# Editing a nanobody against a U32 family peptidase C-terminal domain-containing protein

The target was a U32 family peptidase C-terminal domain-containing protein from Marinimicrobium alkaliphilum, possibly just one domain of it.

Target sequence: QQWVAEPVAEQGGWTEVDAKNGFAVGDRLTLLTPAGNHTFTPTALRDKTGQPIERAPGSGHRVQLQLPEGCEPSMALVVREL

Starting nanobody (VHH): QVQLVESGGGLVQAGGSLRLSCAASGYTDSILVVGWYRQAPGKERELVAGIKLAYGITYYADSVKGRFTISRDNAKNTVYLQMNSLKPEDTAVYYCAAFALLGEIRAYWGQGTQVTVSS

The two are predicted to dock like this:
Amino acid sequence: QQWVAEPVAEQGGWTEVDAKNGFAVGDRLTLLTPAGNHTFTPTALRDKTGQPIERAPGSGHRVQLQLPEGCEPSMALVVREL
Amino acid sequence: QVQLVESGGGLVQAGGSLRLSCAASGYTDSILVVGWYRQAPGKERELVAGIKLAYGITYYADSVKGRFTISRDNAKNTVYLQMNSLKPEDTAVYYCAAFALLGEIRAYWGQGTQVTVSS
């Protein structure tokens, strides 16, 4: 696993994350929470302005992704499966 | 290993206040997120409040907004939950939990502290 993002805000069904390492549409990601983990594959990403993108740059960029329904991101971290 | 120890629980009358403490030890610079969960008898454990340490971003469940405040003291490696205007519905075992980066992300839980709010 590689730590790729940390959720920082929610807006309109999208989760804004602070990217730590690069990741892309189609990567196998896991939302880690103290209560459990949820593996998902993002089908869409958006930049901080809401424009569609295929990959998140690392190094503190803000991007938006959608989490599986029922996931609470407030205490969560996002990792990419290697 | 990260260890978390909760304190500050007890019996209090409705309308009263308590402050819970979560003291962390072992690799404390690696802790990224700290949260308070509670579990009442017969109910599932629920997230009550949390703080993302690097960002200072806080989270509160709707049932506690305006009554509970999460805060931190970096010098003591301690996170607090100030609970005001307590209701009998707040009665539960309260747990501190943390995620830390130790080569990989790992979760740590305290043993819990009982909070009982009498009417």
């Amino acid at each position: 696993q590689q730590w790729v993002a940390e959720p920082v805000a929610e807006q309109g069904g999208w989760t804004e994350v602070d990217a730590k390492n690069g990741f892309a549409v189609g990567d196998r990601l896991t939302l880690l929470t103290p209560a459990g983990n949820h593996t998902f594959t993002p089908t869409a990403l958006r930049d901080k302005t809401g424009q569609p993108i295929e990959r998140a740059p690392g190094s503190g960029h803000r991007v938006q992704l959608q989490l599986p329904e029922g996931c609470e991101p407030s205490m969560a971290l996002v990792v990419r499966e290697l | 290993q990260v260890q978390l120890v909760e304190s500050g629980g007890g019996l209090v009358q409705a309308g009263g206040s308590l402050r819970l403490s979560c003291a962390a030890s072992g690799y404390t610079d690696s802790i990224l997120v700290v949260g308070w969960y509670r579990q009442a008898p017969g109910k599932e454990r629920e997230l009550v409040a949390g703080i993302k340490l690097a960002y200072g971003i806080t989270y509160y469940a709707d049932s506690v907004k305006g009554r509970f405040t999460i805060s931190r003291d970096n010098a003591k490696n301690t996170v607090y939950l100030q609970m005001n205007s307590l209701k009998p519905e707040d009665t539960a075992v309260y747990y501190c939990a943390a995620f830390a980066l130790l080569g990989e992300i790992r979760a740590y839980w305290g043993q819990g502290t009982q909070v009982t709010v009498s009417s």

The site on the target combined strand residues, including Trp3, Glu6, Asp18, Leu32 and Leu77, with loops around Lys20, Pro34 and Glu72 to Ala76. All structures and binding outcomes here were computed, not measured. Numbering runs sequentially along each chain, and each variant was made from the best design at that point, called the parent.

## Y55K

Swapping in Y55K gave a weaker predicted binder. In CDR2, Tyr55 had rested against target Glu6 and Asp18 and hydrogen-bonded to Asp18 and Lys20. Lysine might seem suited to those acids, but the variant could not be placed reliably, suggesting that charge was no substitute for the ring and its hydroxyl.

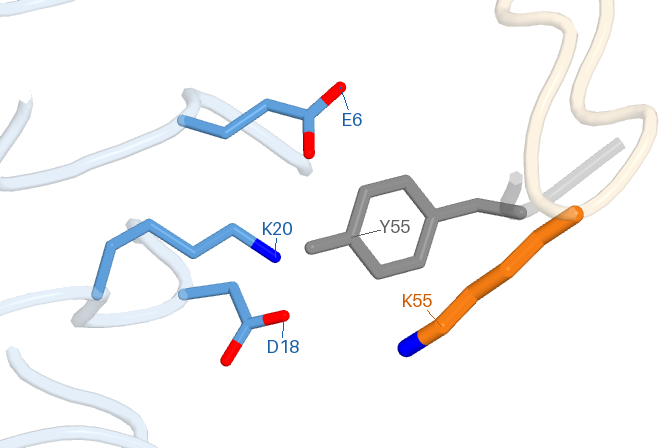
Y55K beside target Glu6, Asp18 and Lys20, with the old side chain gray, the new one orange and target residues blue. Only one of the repeated predictions is pictured each time, with dashes for its possible hydrogen bonds; the discussion ignores those that don't recur across predictions.

## A97G + F99M

A97G + F99M was expected to improve binding greatly. In CDR3, Met99 kept phenylalanine's contacts with target Leu32, Thr33, Pro34 and Leu77. Ala97 had sat against target Pro34, whereas Gly97 only grazed it and Met75, and binder Tyr37 gained contact with that methionine. Less bulk and more flexibility may have let the surfaces settle together, though neither edit was tested alone. This variant became the parent.

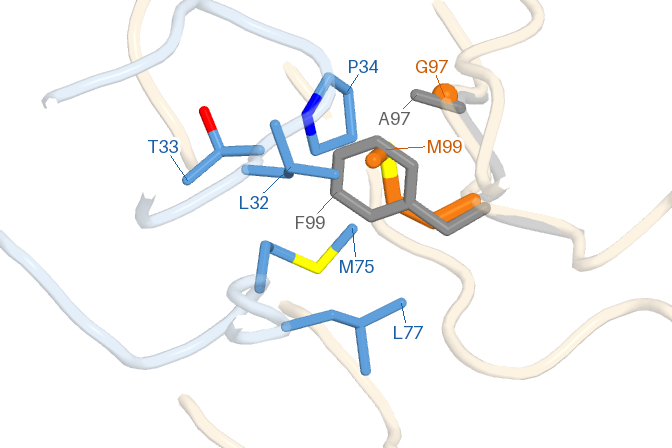
A97G + F99M with target Leu32, Thr33, Pro34, Met75 and Leu77.

## A98Q + A107M

Predicted binding with A98Q + A107M worsened. In CDR3, Ala107 had leaned on target Pro34 and Ala98 had brushed it, but neither replacement held a lasting contact. Despite gains elsewhere, binder Met99 lost target Leu32 and Thr33, and binder Tyr37 lost target Met75, so the longer side chains probably disturbed the fit.

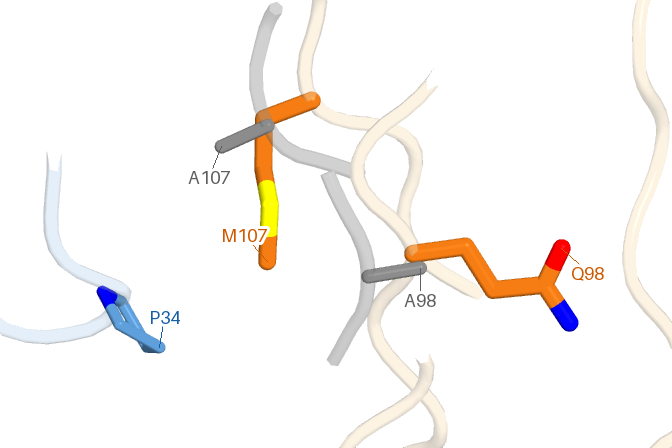
A98Q + A107M near target Pro34.

## G35K

Taken alone, G35K was predicted to bind far less tightly than the parent. Gly35 in CDR1 had lain just within reach of target Met75, and no dependable binding arrangement emerged with lysine. There was probably no room for a long, charged side chain beside this nonpolar surface.

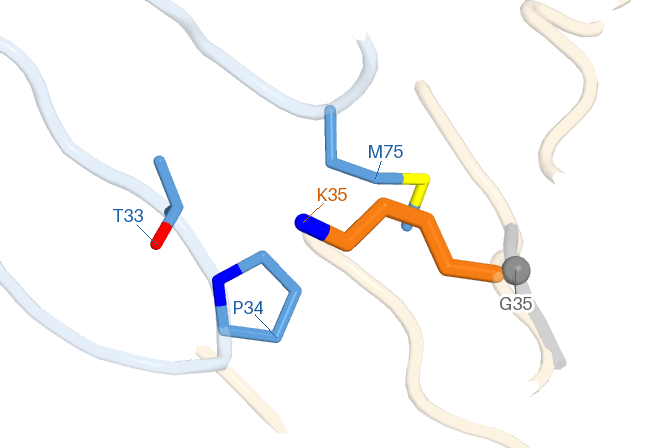
G35K laid onto the parent's pose, with target Thr33, Pro34 and Met75.

## V34Q

With V34Q in place, the binder outperformed the parent in the predictions. This CDR1 position only skimmed target Met75 before and after, while binder Lys52 gained contact with target Ser74. The contacts did not clearly explain the improvement. V34Q was carried forward.

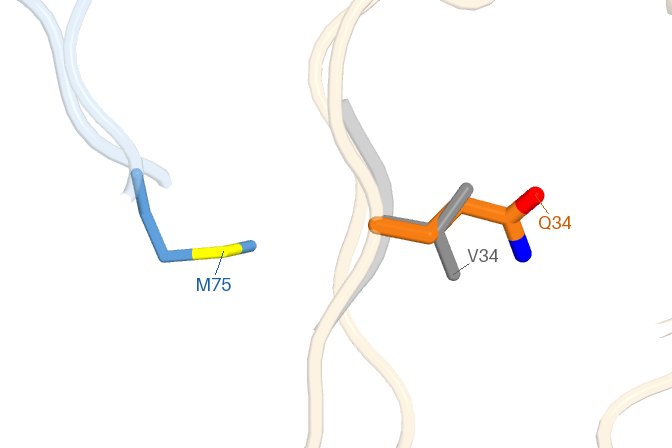
V34Q near target Met75.

## I105T

I105T left the parent as much the better predicted binder. Ile105 in CDR3 had covered target Trp3, Leu32 and Leu77, and threonine no longer reached Trp3. A smaller, more polar side chain likely shielded this hydrophobic patch less well.

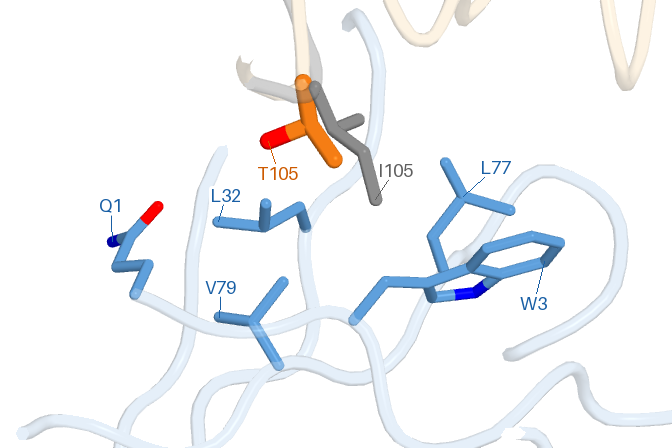
I105T with target Trp3, Leu32, Leu77 and Val79.

## I105W

Swapping in I105W produced a far weaker binder in the modelling. Tryptophan kept isoleucine's partners and added target Val79. However, binder Leu101 lost target Trp3, while binder Tyr37 lost its contact with target Pro34 and binder Trp109 its hydrogen bond to that proline's backbone. The large ring apparently pushed other parts of the interface apart.

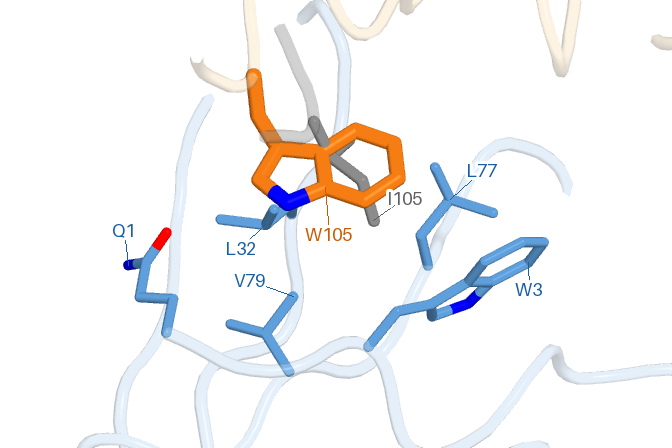
I105W with target Trp3, Leu32, Leu77 and Val79.

## Y59R

Y59R was expected to leave binding about as it was. Tyr59 in CDR2 had touched target Glu72 and Ser74. Arginine kept only Ser74 and formed no salt bridge with Glu72, while binder Leu47 shifted from target Met75 to Glu72. The parent was retained.

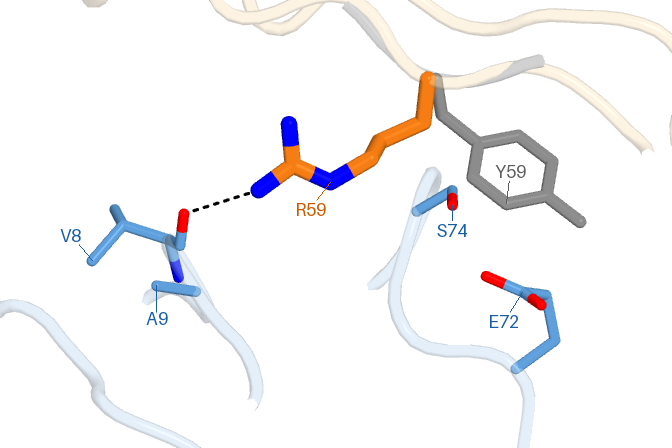
Y59R with target Val8, Ala9, Glu72 and Ser74.

## K52R

Computed binding with K52R improved. Lys52 in CDR2 had formed a salt bridge with target Glu6 and hydrogen bonds to the target backbone at Pro7 and Ala76. Arginine preserved these and added backbone bonds at target Pro73 and Ser74. Its broad guanidinium group can donate hydrogen bonds in several directions, which probably suited this loop's carbonyls. K52R joined the parent.

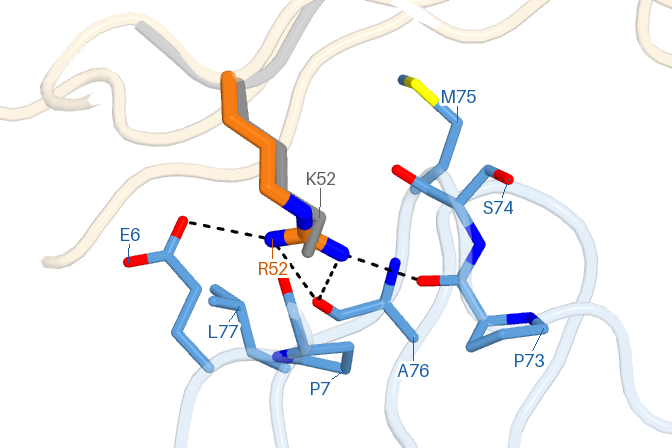
K52R with target Glu6, Pro7 and Pro73 through Leu77.

## V33I + R52K

Taken together, V33I + R52K gave a variant predicted to bind far less tightly than the parent. In CDR1, Ile33 extended valine's contact with target Met75 to Ala76 and Leu77, while binder Lys52 gave up the backbone bonds to target Pro73 and Ser74. Undoing K52R likely explained part of the drop. Isoleucine may have added crowding, but it was not tested separately.

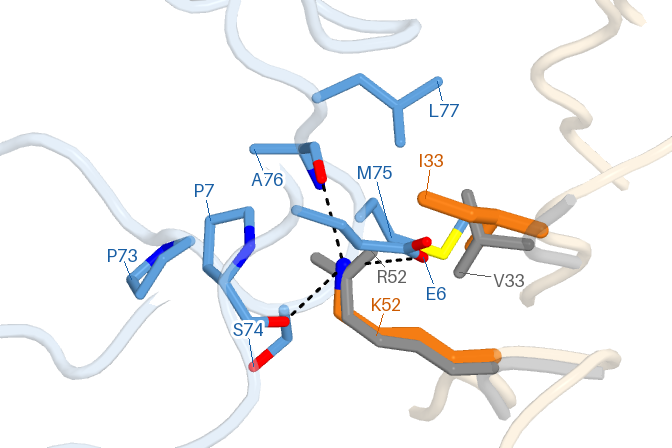
V33I + R52K with target Glu6, Pro7 and Pro73 through Leu77.

## A98S

With A98S in place, the modelled binder roughly matched the parent. Ala98 in CDR3 had made glancing contact with target Pro34 and Met75, and serine still brushed Pro34. A small side chain seemed to be tolerated here, but the edit was not kept.

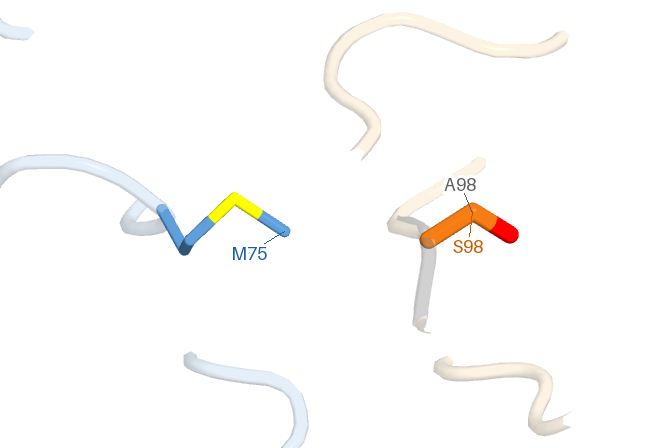
A98S near target Met75.

## L32R

When L32R went in, the parent was about matched as a predicted binder. In CDR1, arginine retained leucine's contacts with target Trp3 and Leu77 and added a salt bridge to Glu6. It also came close to the positive charge of target Lys20, which may have cancelled the benefit. The parent stayed unchanged.

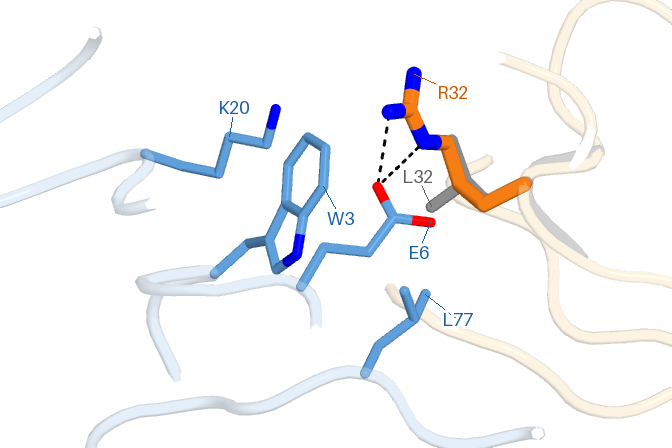
L32R with target Trp3, Glu6, Lys20 and Leu77.

## R52H

Swapping in R52H made the predicted binding far weaker. Histidine hydrogen-bonded to the target backbone at Pro73 and Met75, but lost arginine's other backbone bonds and the Glu6 salt bridge. Binder Tyr55 also let go of target Glu6 and Lys20. Histidine, shorter and mostly neutral, seemed unable to link the strand and the loop.

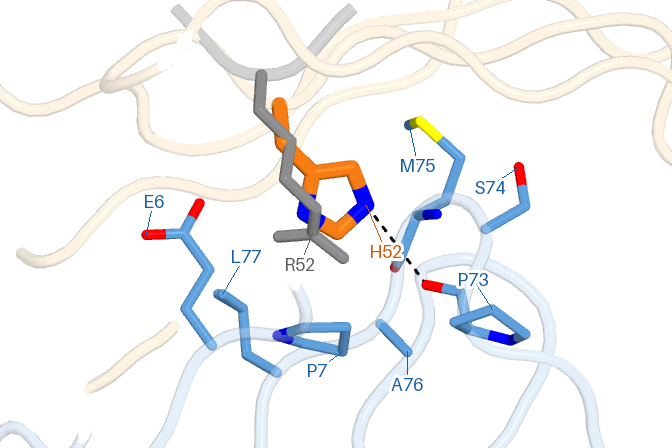
R52H with target Glu6, Pro7 and Pro73 through Leu77.

## Y59R alongside Arg52

Y59R, now on the parent carrying Arg52, was expected to leave binding essentially unchanged. Arg59 kept tyrosine's contact with target Ser74 and traded Glu72 for a hydrogen bond to the backbone of target Val8. The exchange appeared even, and Tyr59 remained in the parent.

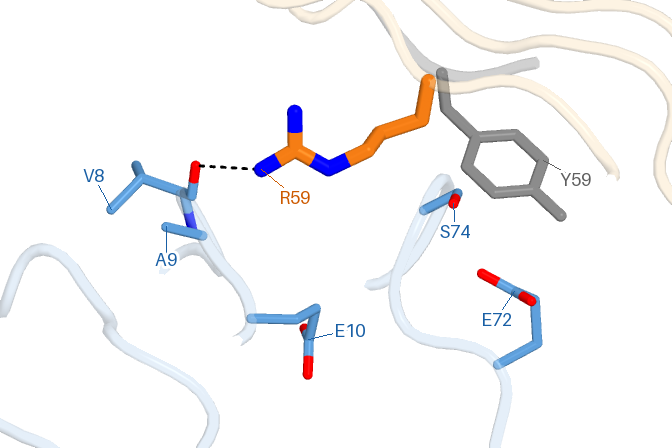
Y59R with target Val8, Ala9, Glu10, Glu72 and Ser74.

## L32P + G97S

Predicted binding with L32P + G97S held. Proline in CDR1 met target Trp3 and Leu77 as leucine had, and Ser97 in CDR3 rested on target Pro34, where glycine had only grazed Met75. Preserved nonpolar contact and little added bulk may explain the tolerance. Neither edit was carried forward.

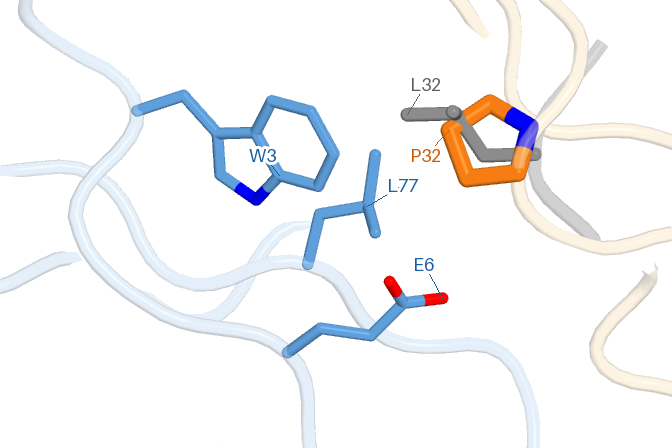
L32P with target Trp3, Glu6 and Leu77.

## R52W

On its own, R52W was predicted to bind much less tightly than the parent, and the variant found no convincing position on the target. A rigid, uncharged ring could not replace arginine's salt bridge to target Glu6, and it probably fitted poorly among the backbone groups arginine had bonded.

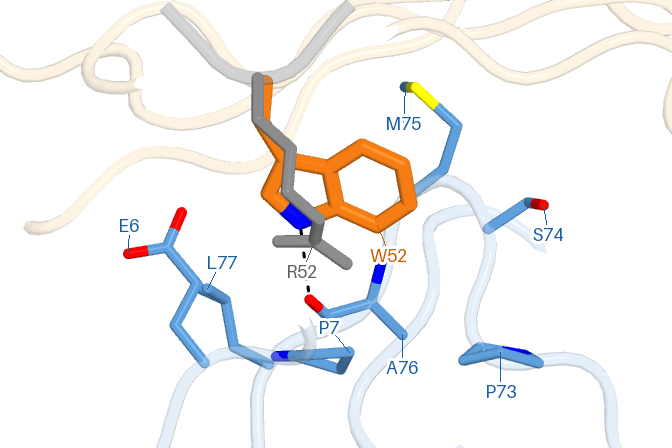
R52W with target Glu6, Pro7 and Pro73 through Leu77.

## G35K + R52Y

With G35K + R52Y in place, the binder fell far short of the parent in the predictions, and its placement was uncertain. Binder Gly35 had bordered target Met75, and binder Arg52 had tied target Glu6 to the neighbouring loop. G35K had already been very damaging alone, so tyrosine's share could not be separated.

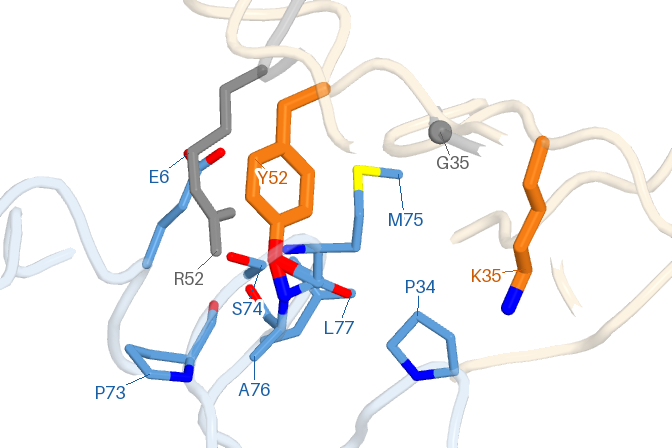
G35K + R52Y with target Glu6, Pro34 and Pro73 through Leu77.

## G50I + G97L

G50I + G97L left the parent as the better predicted binder by a wide margin. Gly50 in CDR2 and Gly97 in CDR3 had both lightly touched target Met75, and the variant yielded no trustworthy complex. Although hydrophobic, either new side chain may have taken space that the methionine needed.

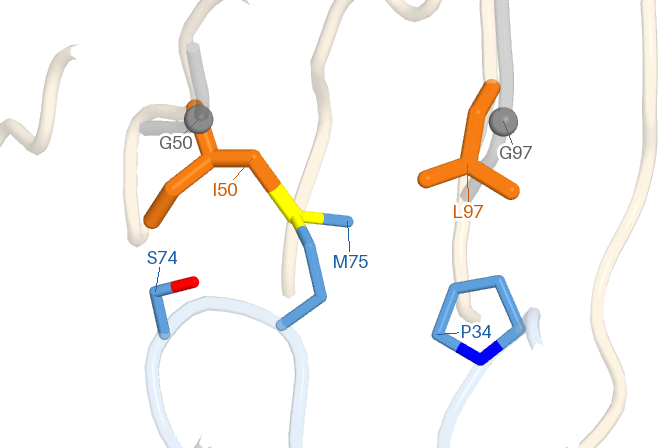
G50I + G97L with target Pro34, Ser74 and Met75.

## V34Q + K52R + A97G + F99M

The best design overall carried V34Q + K52R + A97G + F99M. It was predicted to bind far better than the starting nanobody, and its interface was modelled with confidence.

Final sequence: QVQLVESGGGLVQAGGSLRLSCAASGYTDSILVQGWYRQAPGKERELVAGIRLAYGITYYADSVKGRFTISRDNAKNTVYLQMNSLKPEDTAVYYCGAMALLGEIRAYWGQGTQVTVSS

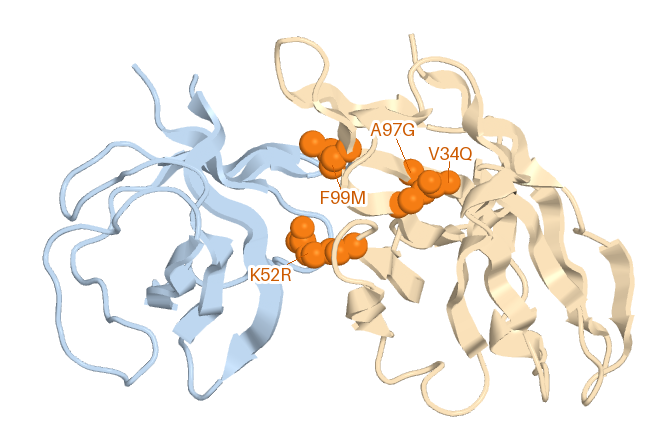
The whole final complex, with the target pale blue, the binder pale orange and side chains that differ from the start as orange spheres.

## What this target wants from a binder

On the polar part of the site, the predictions favored arginine at binder position 52, pairing with target Glu6 and bonding to the backbone at Pro7, Pro73, Ser74 and Ala76. Lysine did less well, and histidine and tryptophan far less well. Binder position 55 was better as tyrosine than lysine against target Asp18 and Lys20.

On the nonpolar part, they favored a medium-sized hydrophobic residue, Ile105, over target Trp3, Leu32 and Leu77, with both threonine and tryptophan costly. Binder Tyr37, Met99, Ala107 and Trp109 surrounded target Pro34, and binder Val33, Tyr37 and Leu47 met target Met75. The binder's Gly97 and Met99 were favored as a pair, and its Gln34 helped for reasons that remained unclear.

The predictions also favored keeping binder positions 35, 50, 97, 98 and 107 small, although only position 35 was given a bulky residue in isolation. Binder positions 32 and 59 tolerated the edits tried without benefit. The things to avoid were bulk near target Pro34 and Met75, and new contacts that came at the expense of established ones.